A helical minibinder against a Herpetosiphon aldolase-family protein

A tryptophan on a short helix marked the binding site on this HpcH/HpaI aldolase/citrate lyase domain-containing protein from Herpetosiphon. Around it lay a leucine-rich strand, a glycine-rich loop and several arginines. All structures and outcomes described here were predicted by computer, and none was measured in an experiment.

Target sequence: MPIDLAPHNPYGLTLTNAVLGRCGGFGAGTDRLANMANLGAIITDPLGTRDQALQLLPTTGGVLYRSSTRTWRRAQRDAAHWQTLNLPVLLTLQPRNLQDLQELLRNLQEGEWAAVVLDVEQSGELQHLVRWVELVRNQWEAPLLLQVATDQISQLTSIPQSIDGIMLGSGPRAKHGEHYGRLLGPAIEPLLLWGVERLRELSNTSLICSAASLASLASLQALGVQAIVLDSLLWTTSTHDVAQIHFNQQ

Starting binder, 65 residues: SSYVEGILRYLIEEAGDARQVAINVIALSVFNPEFLKNVMRFLEENAEEDRDFREVLEALRRELS

This is the structural model for those sequences.
């Protein structure tokens, strides 16, 4: 049965199933994702104002993570490949600040994307969130999802009304030696579960959550999460086993 | 096993050196412990025929020792 992640948006965000694949953190997932037709949607690598390579550092119980980013030039090359998948494509914008957002929006056009994901995980402050959302909404009427990290939830006093859904992605900012990033891995699953409850207290919009392990899917479903995002699991699990993952089915 | 080859080719291309590829594989195994086993099996079966895979296998053995 299809699921609509943006039931109050006139365009809707209707997916064949509630398992989303993110090619984000790995950049080169385009060839691999072409073989995963059972996903409900594809989420692009984050767009930023310059290309940035993925960085992963193993730590006790987790990974210190810095996402890759793509410029529009590189993202447009990758997008031509994504169009061959015949799946909804969700475009991720990852501005660091308002100036980045304005630059990224200059190339945004209706019609190619099923939704925009406004990823604010690189922002140090969310006090300008309403203004960021307004800038996107000035030119984007289709579904808009807000992506936050677990340590940003305390900065949210409300969710802007024009947001169609909230995506909970990464763990807190962290340091390992001279490197900075966000913590990912099984150790952040309790933070994701806690964060989903907090977000539900703020809003009735659709909730989407990263799945760092398959063990947490039942708990996420019980907490009212409508869809999950596979990223590192997508890359570390065989295509056959990914096709067996089910979420929020009747 | 074909998904392992695809991921390894990507990591080799992006990192540009075998030690960094090994570090990335180890980090990814945090998300799925079977991934490292599958990578090691693939490399042990294919490294004789591919220099890049041989270099990654040697780097993985060093990082894991």
């Amino acid at each position: 049965m299809p699921i609509d992640l943006a039931p109050h948006n006139p365009y809707g965000l209707t997916l064949t199933n509630a398992v989303l694949g993110r090619c984000g953190g790995f950049g080169a997932g385009t060839d691999r994702l072409a073989n995963m037709a059972n996903l409900g949607a594809i989420i692009t690598d984050p767009l930023g104002t310059r290309d940035q390579a993925l960085q992963l550092l193993p730590t006790t119980g987790g990974v210190l993570y810095r996402s890759s980013t793509r410029t529009w030039r590189r993202a447009q090359r990758d997008a031509a490949h994504w169009q061959t998948l015949n799946l909804p494509v969700l475009l991720t914008l990852q501005p660091r600040n308002l100036q980045d957002l304005q630059e990224l929006l200059r190339n945004l056009q209706e019609g190619e994307w099923a939704a925009v994901v406004l990823d604010v995980e690189q922002s140090g402050e969310l006090q300008h969130l309403v203004r960021w959302v307004e800038l996107v909404r000035n030119q984007w009427e289709a579904p808009l999802l807000l992506q936050v990290a677990t340590d940003q939830i305390s900065q949210l006093t409300s969710i802007p009304q024009s947001i169609d859904g909230i995506m909970l992605g990464s763990g807190p900012r962290a340091k390992h030696g001279e490197h900075y990033g966000r913590l990912l891995g099984p150790a952040i699953e309790p933070l994701l579960l806690w964060g989903v409850e907090r977000l539900r207290e703020l809003s009735n919009t659709s909730l989407i959550c990263s799945a760092a392990s398959l063990a947490s899917l039942a708990s996420l479903q019980a907490l009212g999460v409508q869809a999950i995002v596979l990223d590192s699991l997508l890359w570390t699990t065989s295509t056959h086993d990914v096709a067996q993952i089910h979420f929020n089915q009747q | 096993s074909s998904y392992v080859e695809g991921i390894l080719r990507y990591l080799i291309e992006e990192a540009g050196d075998a030690r960094q590829v090994a570090i990335n594989v180890i980090a990814l195994s945090v998300f799925n412990p079977e991934f490292l086993k599958n990578v090691m099996r693939f490399l042990e079966e294919n490294a004789e025929e591919d220099r890049d895979f041989r270099e990654v296998l040697e780097a993985l053995r060093r990082e894991l020792s």

The binder's first helix laid Y3 and I7 against target R32, with I7 also reaching that tryptophan, W235, while binder E14 formed a salt bridge with target R74. The second helix presented A27, L28, V30 and F31 to a surface that included target L56, P58 and V63. Each mutant carried one or more swaps in the binder and was compared with the template, meaning the best design up to that point.

The mutant with G6S, A15H and Q20D was favored by the calculation. None of the old residues had held a steady contact. Now binder S6 rested against target A28 and binder H15 hydrogen-bonded to the backbone of target L54, while binder D20 stayed clear of the target. Either new contact could have helped, but the swaps came together, and all three entered the template.

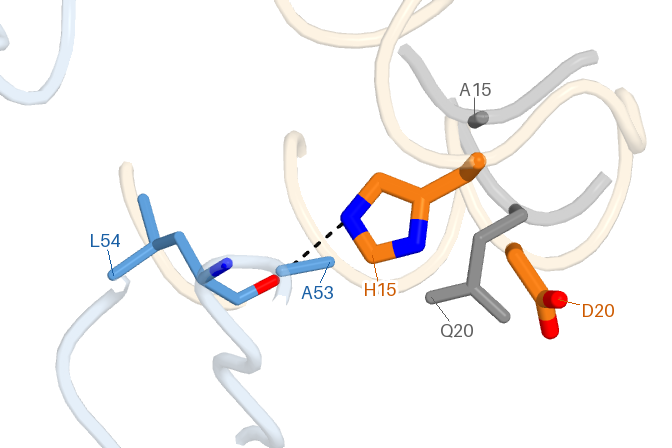
Binder swaps A15H and Q20D are shown with target A53 and L54, with old side chains gray, new ones orange and target residues blue. Dashes in these pictures mark polar contacts in a single prediction; the text follows the consensus of the predictions, so the two can differ.

Combining D20R, N24Y and R41E was predicted to be deleterious. Only position 24, in the second helix, touched the target. The asparagine had hydrogen-bonded to the backbone of target L56, whereas the tyrosine lay along L54 to L56 and bonded to the L54 backbone instead. A short amide may have suited this strand better, although the two charge reversals could also have mattered.

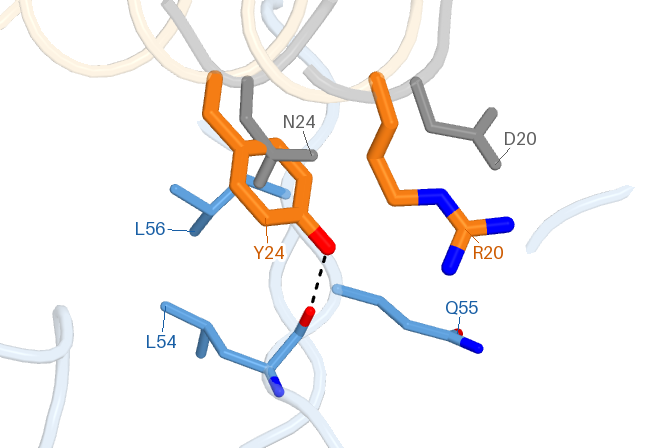
Binder swaps N24Y and D20R are shown with target L54, Q55 and L56.

N32I, in the loop after the second helix, was inferior by the score. The asparagine had hydrogen-bonded to the backbone of target T236. Isoleucine leaned on target W235, but its side chain could offer no such bond, and binder Y3 lost touch with target T237 and S238. The added hydrophobic contact apparently did not repay these losses.

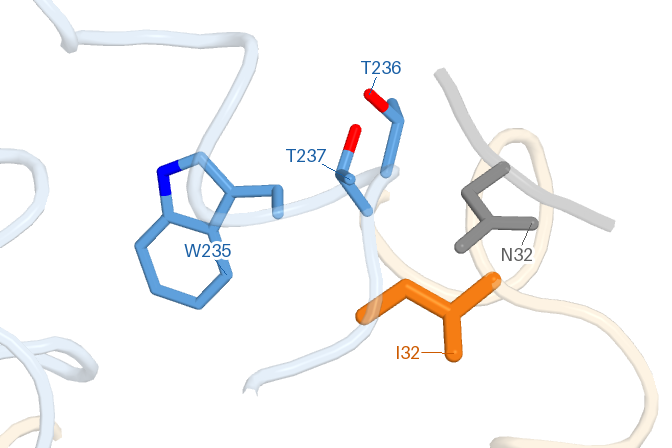
Binder swap N32I is shown with target W235, T236 and T237.

The calculation strongly disfavored I23H, L28F and F35M together. Binder I23 had lain against target L57, while histidine only grazed L56. At binder position 28, phenylalanine kept target L56 and W235 but lost the leucine's contacts with F26 and T236. Binder M35 gave up target T236 as well. Hydrophobic contact thinned at all three positions, so no single swap could be blamed.

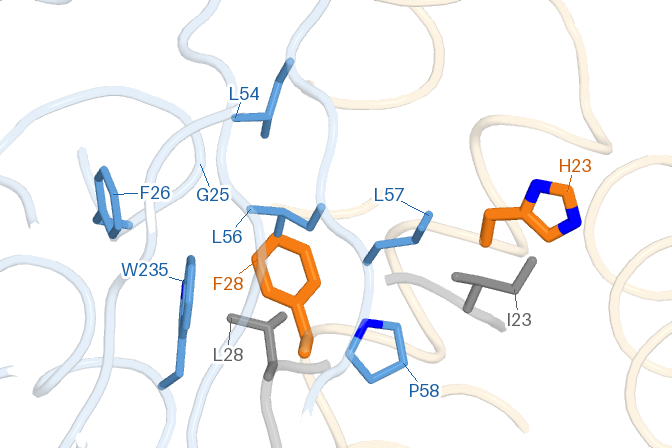
Binder swaps L28F and I23H are shown with target residues including F26, L56, L57 and W235.

A mutant bearing Y3F, E14Q and F31W was inferior by the score. Binder F3 stayed on target R32 and shifted toward W235, and binder W31 traded target T236 for P186. Uncharged Q14 could not keep the salt bridge to target R74, although binder E13 formed one instead. Binder Y10 also lost its hydrogen bond to the backbone of target G25. The lost polar anchors were a plausible cause, as was the bulkier ring at position 31.

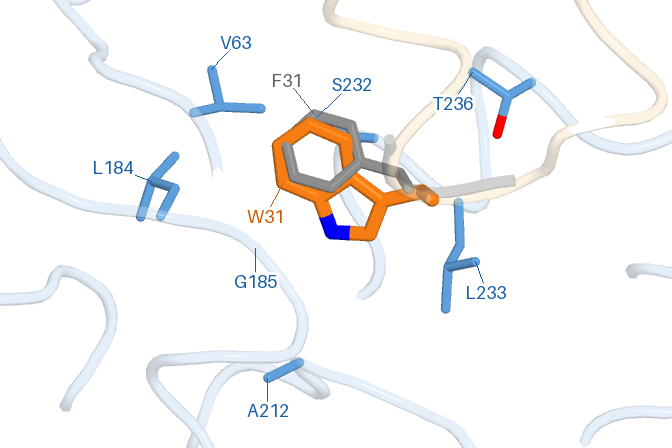
Binder swap F31W is shown with target residues including V63, L184, G185 and T236.

I7T was predicted to be neutral. In the template, this first-helix isoleucine had touched target F26. Threonine instead met target W235 and hydrogen-bonded to its backbone, while binder L28 and F31 each lost a contact. The new bond may have offset the lost packing, and the template kept I7.

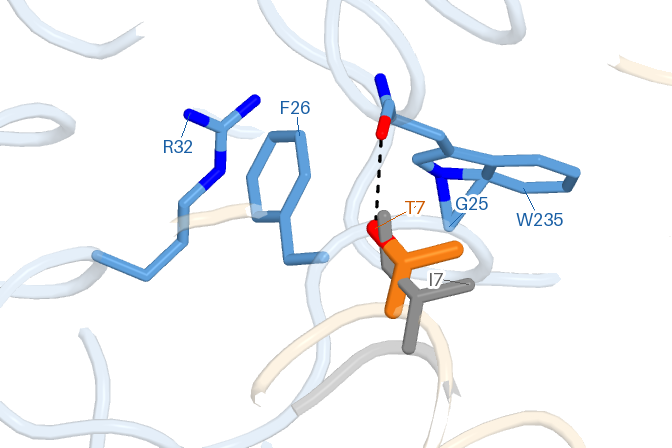
Binder swap I7T is shown with target G25, F26, R32 and W235.

Pairing E14S with A27F was far inferior by the score. The mutant could not be placed reliably on the target, so only the old contacts offered clues. Serine lacked the charge with which binder E14 had engaged target R74. Binder A27 had nestled against target L56, L57, P58 and V63, where a phenyl ring probably lacked room.

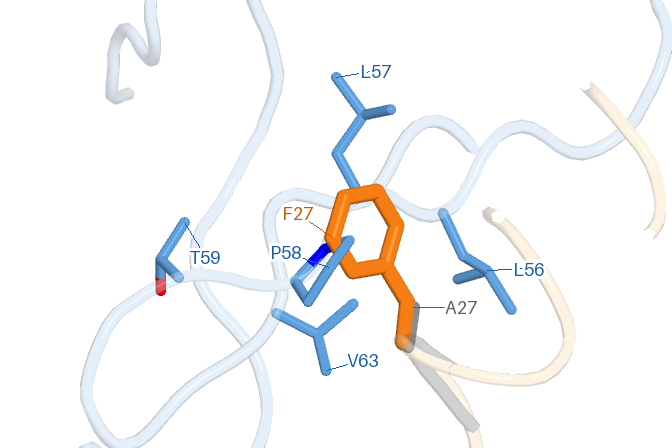
Binder swap A27F is laid onto the earlier design's pose beside target L56 to T59 and V63.

S6V with E14L was disfavored by the calculation. Binder V6 left target A28 and merely brushed R32 and L33, and binder L14 found no steady partner in place of the salt bridge to target R74. The bond from binder H15 to target L54 disappeared too, suggesting that the first helix had loosened more generally.

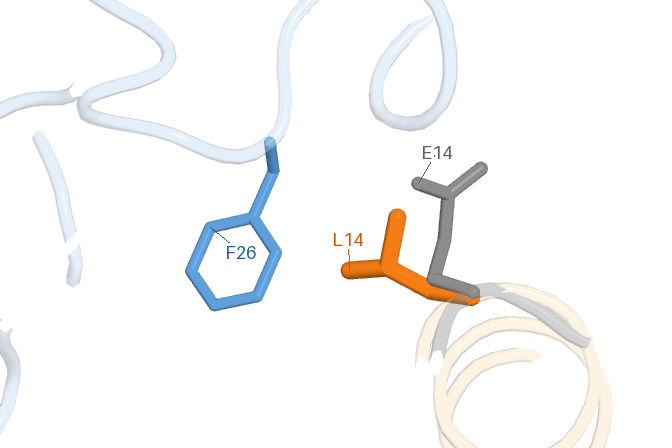
Binder swap E14L is shown with target F26, with the old binder laid onto the new pose.

Together, Y10F, L28K and N32L were predicted to be strongly deleterious. No trustworthy binding arrangement emerged. The swaps removed the side chains through which binder Y10 and N32 had bonded to the backbones of target G25 and T236. They also put a charge where binder L28 had sat among target F26, L56 and W235. Any of these changes could have been costly.

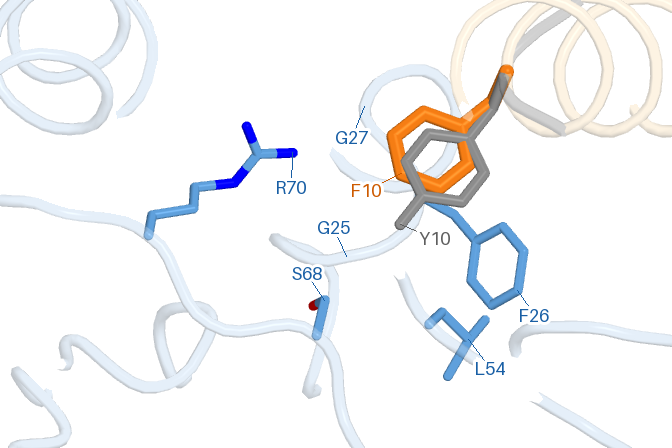
Binder swap Y10F is laid onto the earlier design's pose beside target residues including G25, F26 and R70.

The mutant carrying F31I and L43S was superior by the score. At binder position 31, isoleucine kept target V63, G185 and T236, gave up L184 and S232, and gained G62 and P186. Binder I7 also reached target W235, and binder V30 reached target P58. The smaller, branched side chain may have let the helices settle better, but its effect was not separated from that of L43S, in the third helix away from the target. Both swaps joined the template.

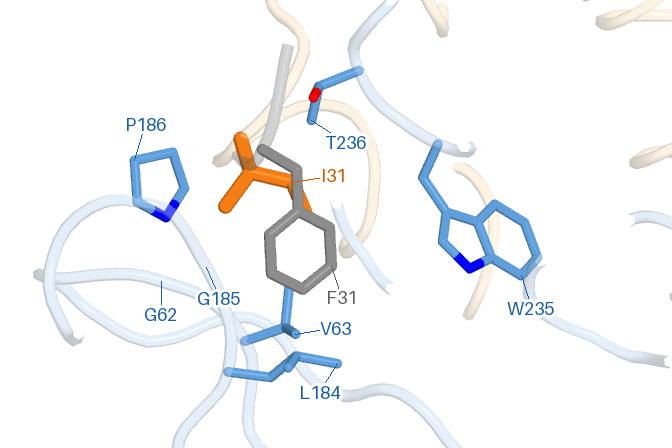
Binder swap F31I is shown with target residues including G62, V63, P186 and T236.

E14D, A27Q and L28F in combination were strongly disfavored by the calculation. Binder E14 had by now bridged both target R70 and R74, but the shorter aspartate reached only R70. Binder Q27 kept the alanine's partners while bringing a larger, polar group against the strand. Binder F28 added contacts with target L184 and T236, so touching more of the target did not guarantee a better prediction.

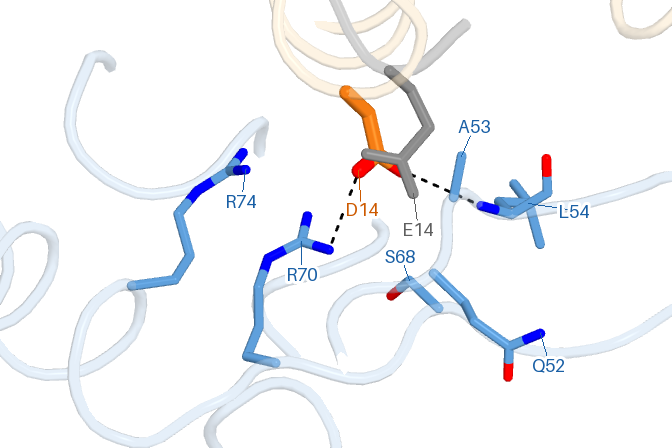
Binder swap E14D is shown with target residues including A53, R70 and R74.

K37E alone was predicted to be beneficial. Neither side chain at this third-helix position touched the target steadily, so the contacts did not explain the result. A more negative binder may have suited the arginines around the site, or the swap may have steadied the binder's own fold. It was carried into the template.

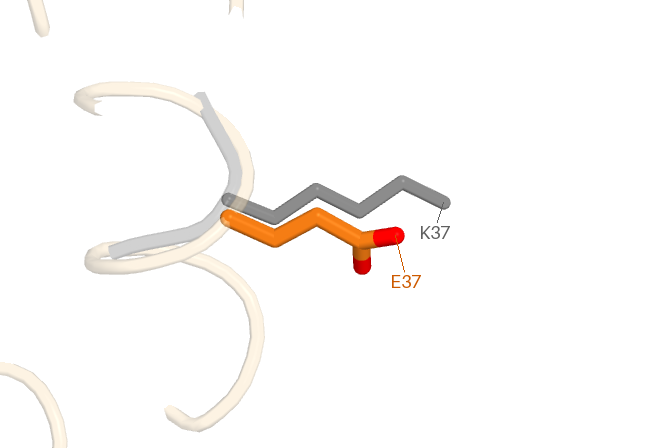
Binder swap K37E is shown, with no target residue close enough to be drawn.

The set S6G, E48D and E55R was inferior by the score. Glycine gave up the faint contact between binder S6 and target A28, and the other two positions were off the interface before and after. So small a contact change explained little. Glycine and aspartate both form helices less readily than the residues they replaced, which could have contributed.

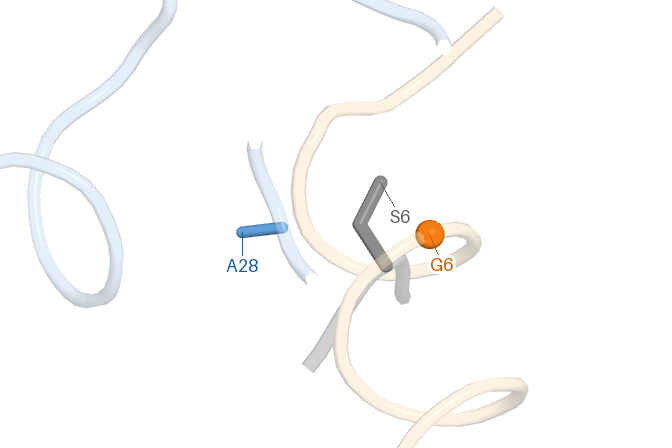
Binder swap S6G is shown with target A28.

The calculation disfavored I26V, a single swap in the second helix. Valine sat against target P58, which isoleucine had only skimmed, and binder Y10 exchanged target G24 for F26. These contacts gave no clear reason for the decline, and the missing carbon may have mattered within the binder instead.

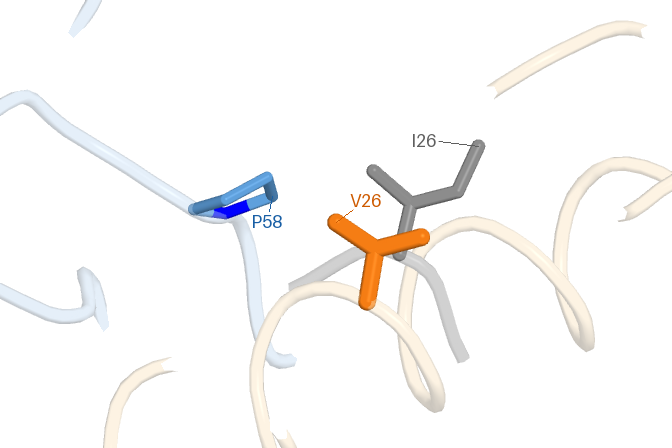
Binder swap I26V is shown with target P58.

E14W plus L28D was predicted to be highly deleterious. The model found no dependable placement for this mutant. Tryptophan could not replace the salt bridges from binder E14 to target R70 and R74. Aspartate put a negative charge where binder L28 had met target L56 and W235, and burying it there would probably have been expensive.

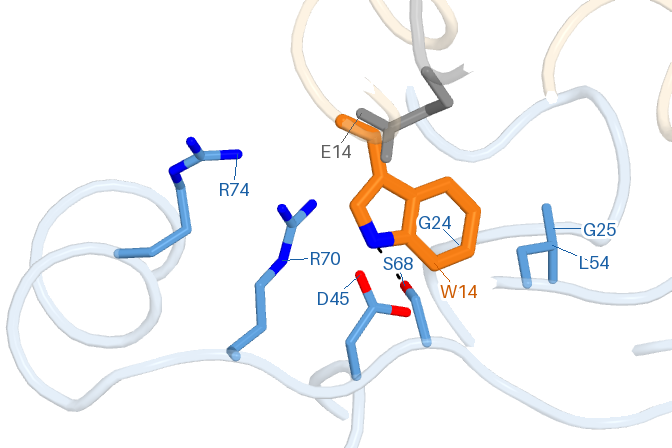
Binder swap E14W is shown with target residues including D45, R70 and R74.

A mutant with A27G and N32H was inferior by the score. Without the alanine's methyl group, binder position 27 made only glancing contact with the target strand. Binder H32 preserved what the asparagine did in this template, bonding to the backbone of target W235 and touching T236. That pointed toward glycine, which both packs less and weakens helices, though neither swap was tested alone.

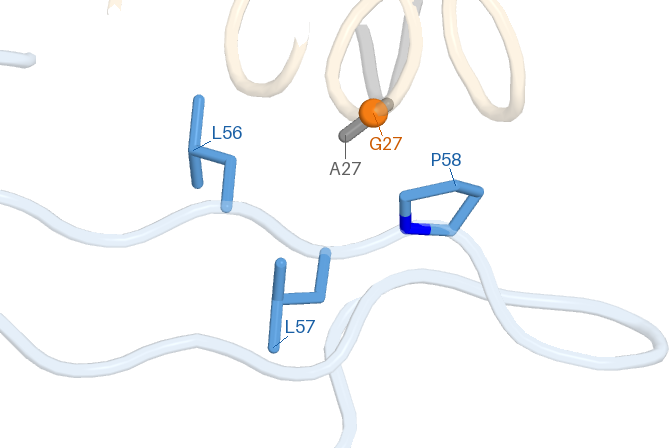
Binder swap A27G is shown with target L56, L57 and P58.

A27F by itself was strongly disfavored by the calculation. Binder A27 had fitted against target L56, L57 and P58, and with phenylalanine no credible docked structure was obtained. This swap was therefore enough to disrupt the predicted complex even with binder E14 intact, most likely because the ring kept the helix from approaching the strand.

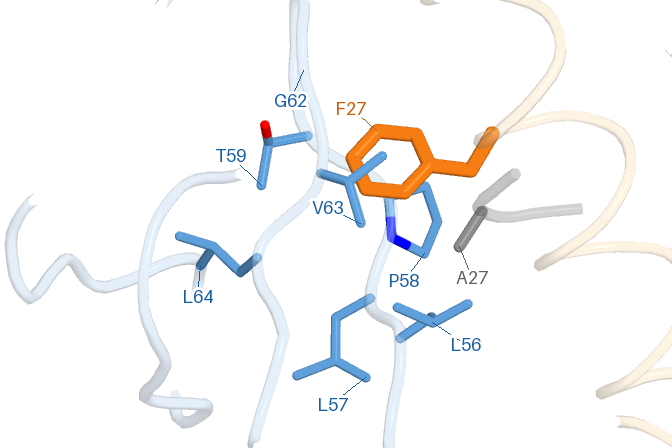
Binder swap A27F is shown with target residues including L56, L57, P58 and V63.

H15I with N32T was far inferior by the score. Binder I15 lost the histidine's bond to the backbone of target L54 and scarcely reached that residue. Binder T32 hydrogen-bonded to target T236 in place of the W235 backbone, and binder V30 slipped off target P58 and G61. Losing backbone bonds on both flanks of the interface may have caused the drop.

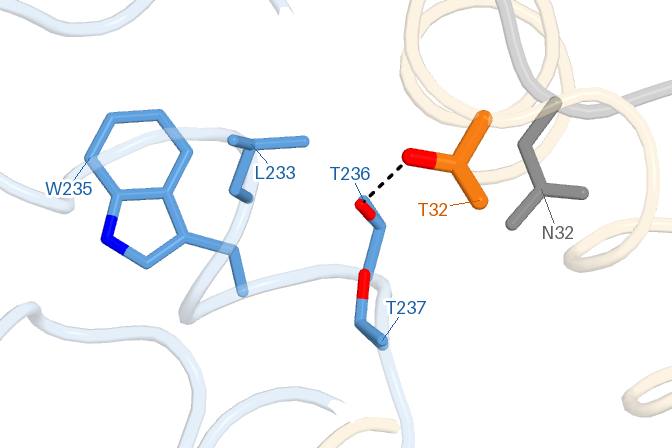
Binder swap N32T is shown with target L233, W235, T236 and T237.

The best design overall carried G6S, A15H, Q20D, F31I, K37E and L43S. It was far superior to the starting binder by the score, and its interface was predicted with confidence.

Final binder: SSYVESILRYLIEEHGDARDVAINVIALSVINPEFLENVMRFSEENAEEDRDFREVLEALRRELS

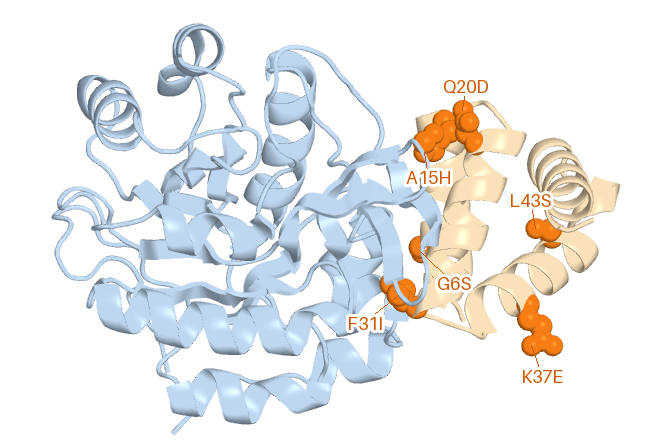
The whole final complex is shown with the target pale blue, the binder pale orange and the side chains that differ from the start as orange spheres.

The predictions favored a compact hydrophobic center on the binder's second helix. This meant alanine at position 27 against target L56 to P58, leucine at 28 against target L56 and W235, valine at 30 by target P58 and G61, and isoleucine at 31 among target V63, P186 and T236. Around that center they favored polar side chains that reached the target's backbone: binder Y10 to target G25, binder H15 to target L54, binder N24 to target L56 and binder N32 to target W235. Glutamate at binder position 14 supplied the charge and length to meet both target R70 and R74. Binder Y3 and I7 covered the edge near target R32 and W235, with threonine tolerated at 7.

The clearest things to avoid, according to the calculation, were phenylalanine at binder position 27, isoleucine at 32 and valine at 26, each disfavored on its own. Every mutant that replaced binder E14 or L28 also fared worse, though always alongside other swaps. Away from the interface, the predictions favored glutamate over lysine at binder position 37.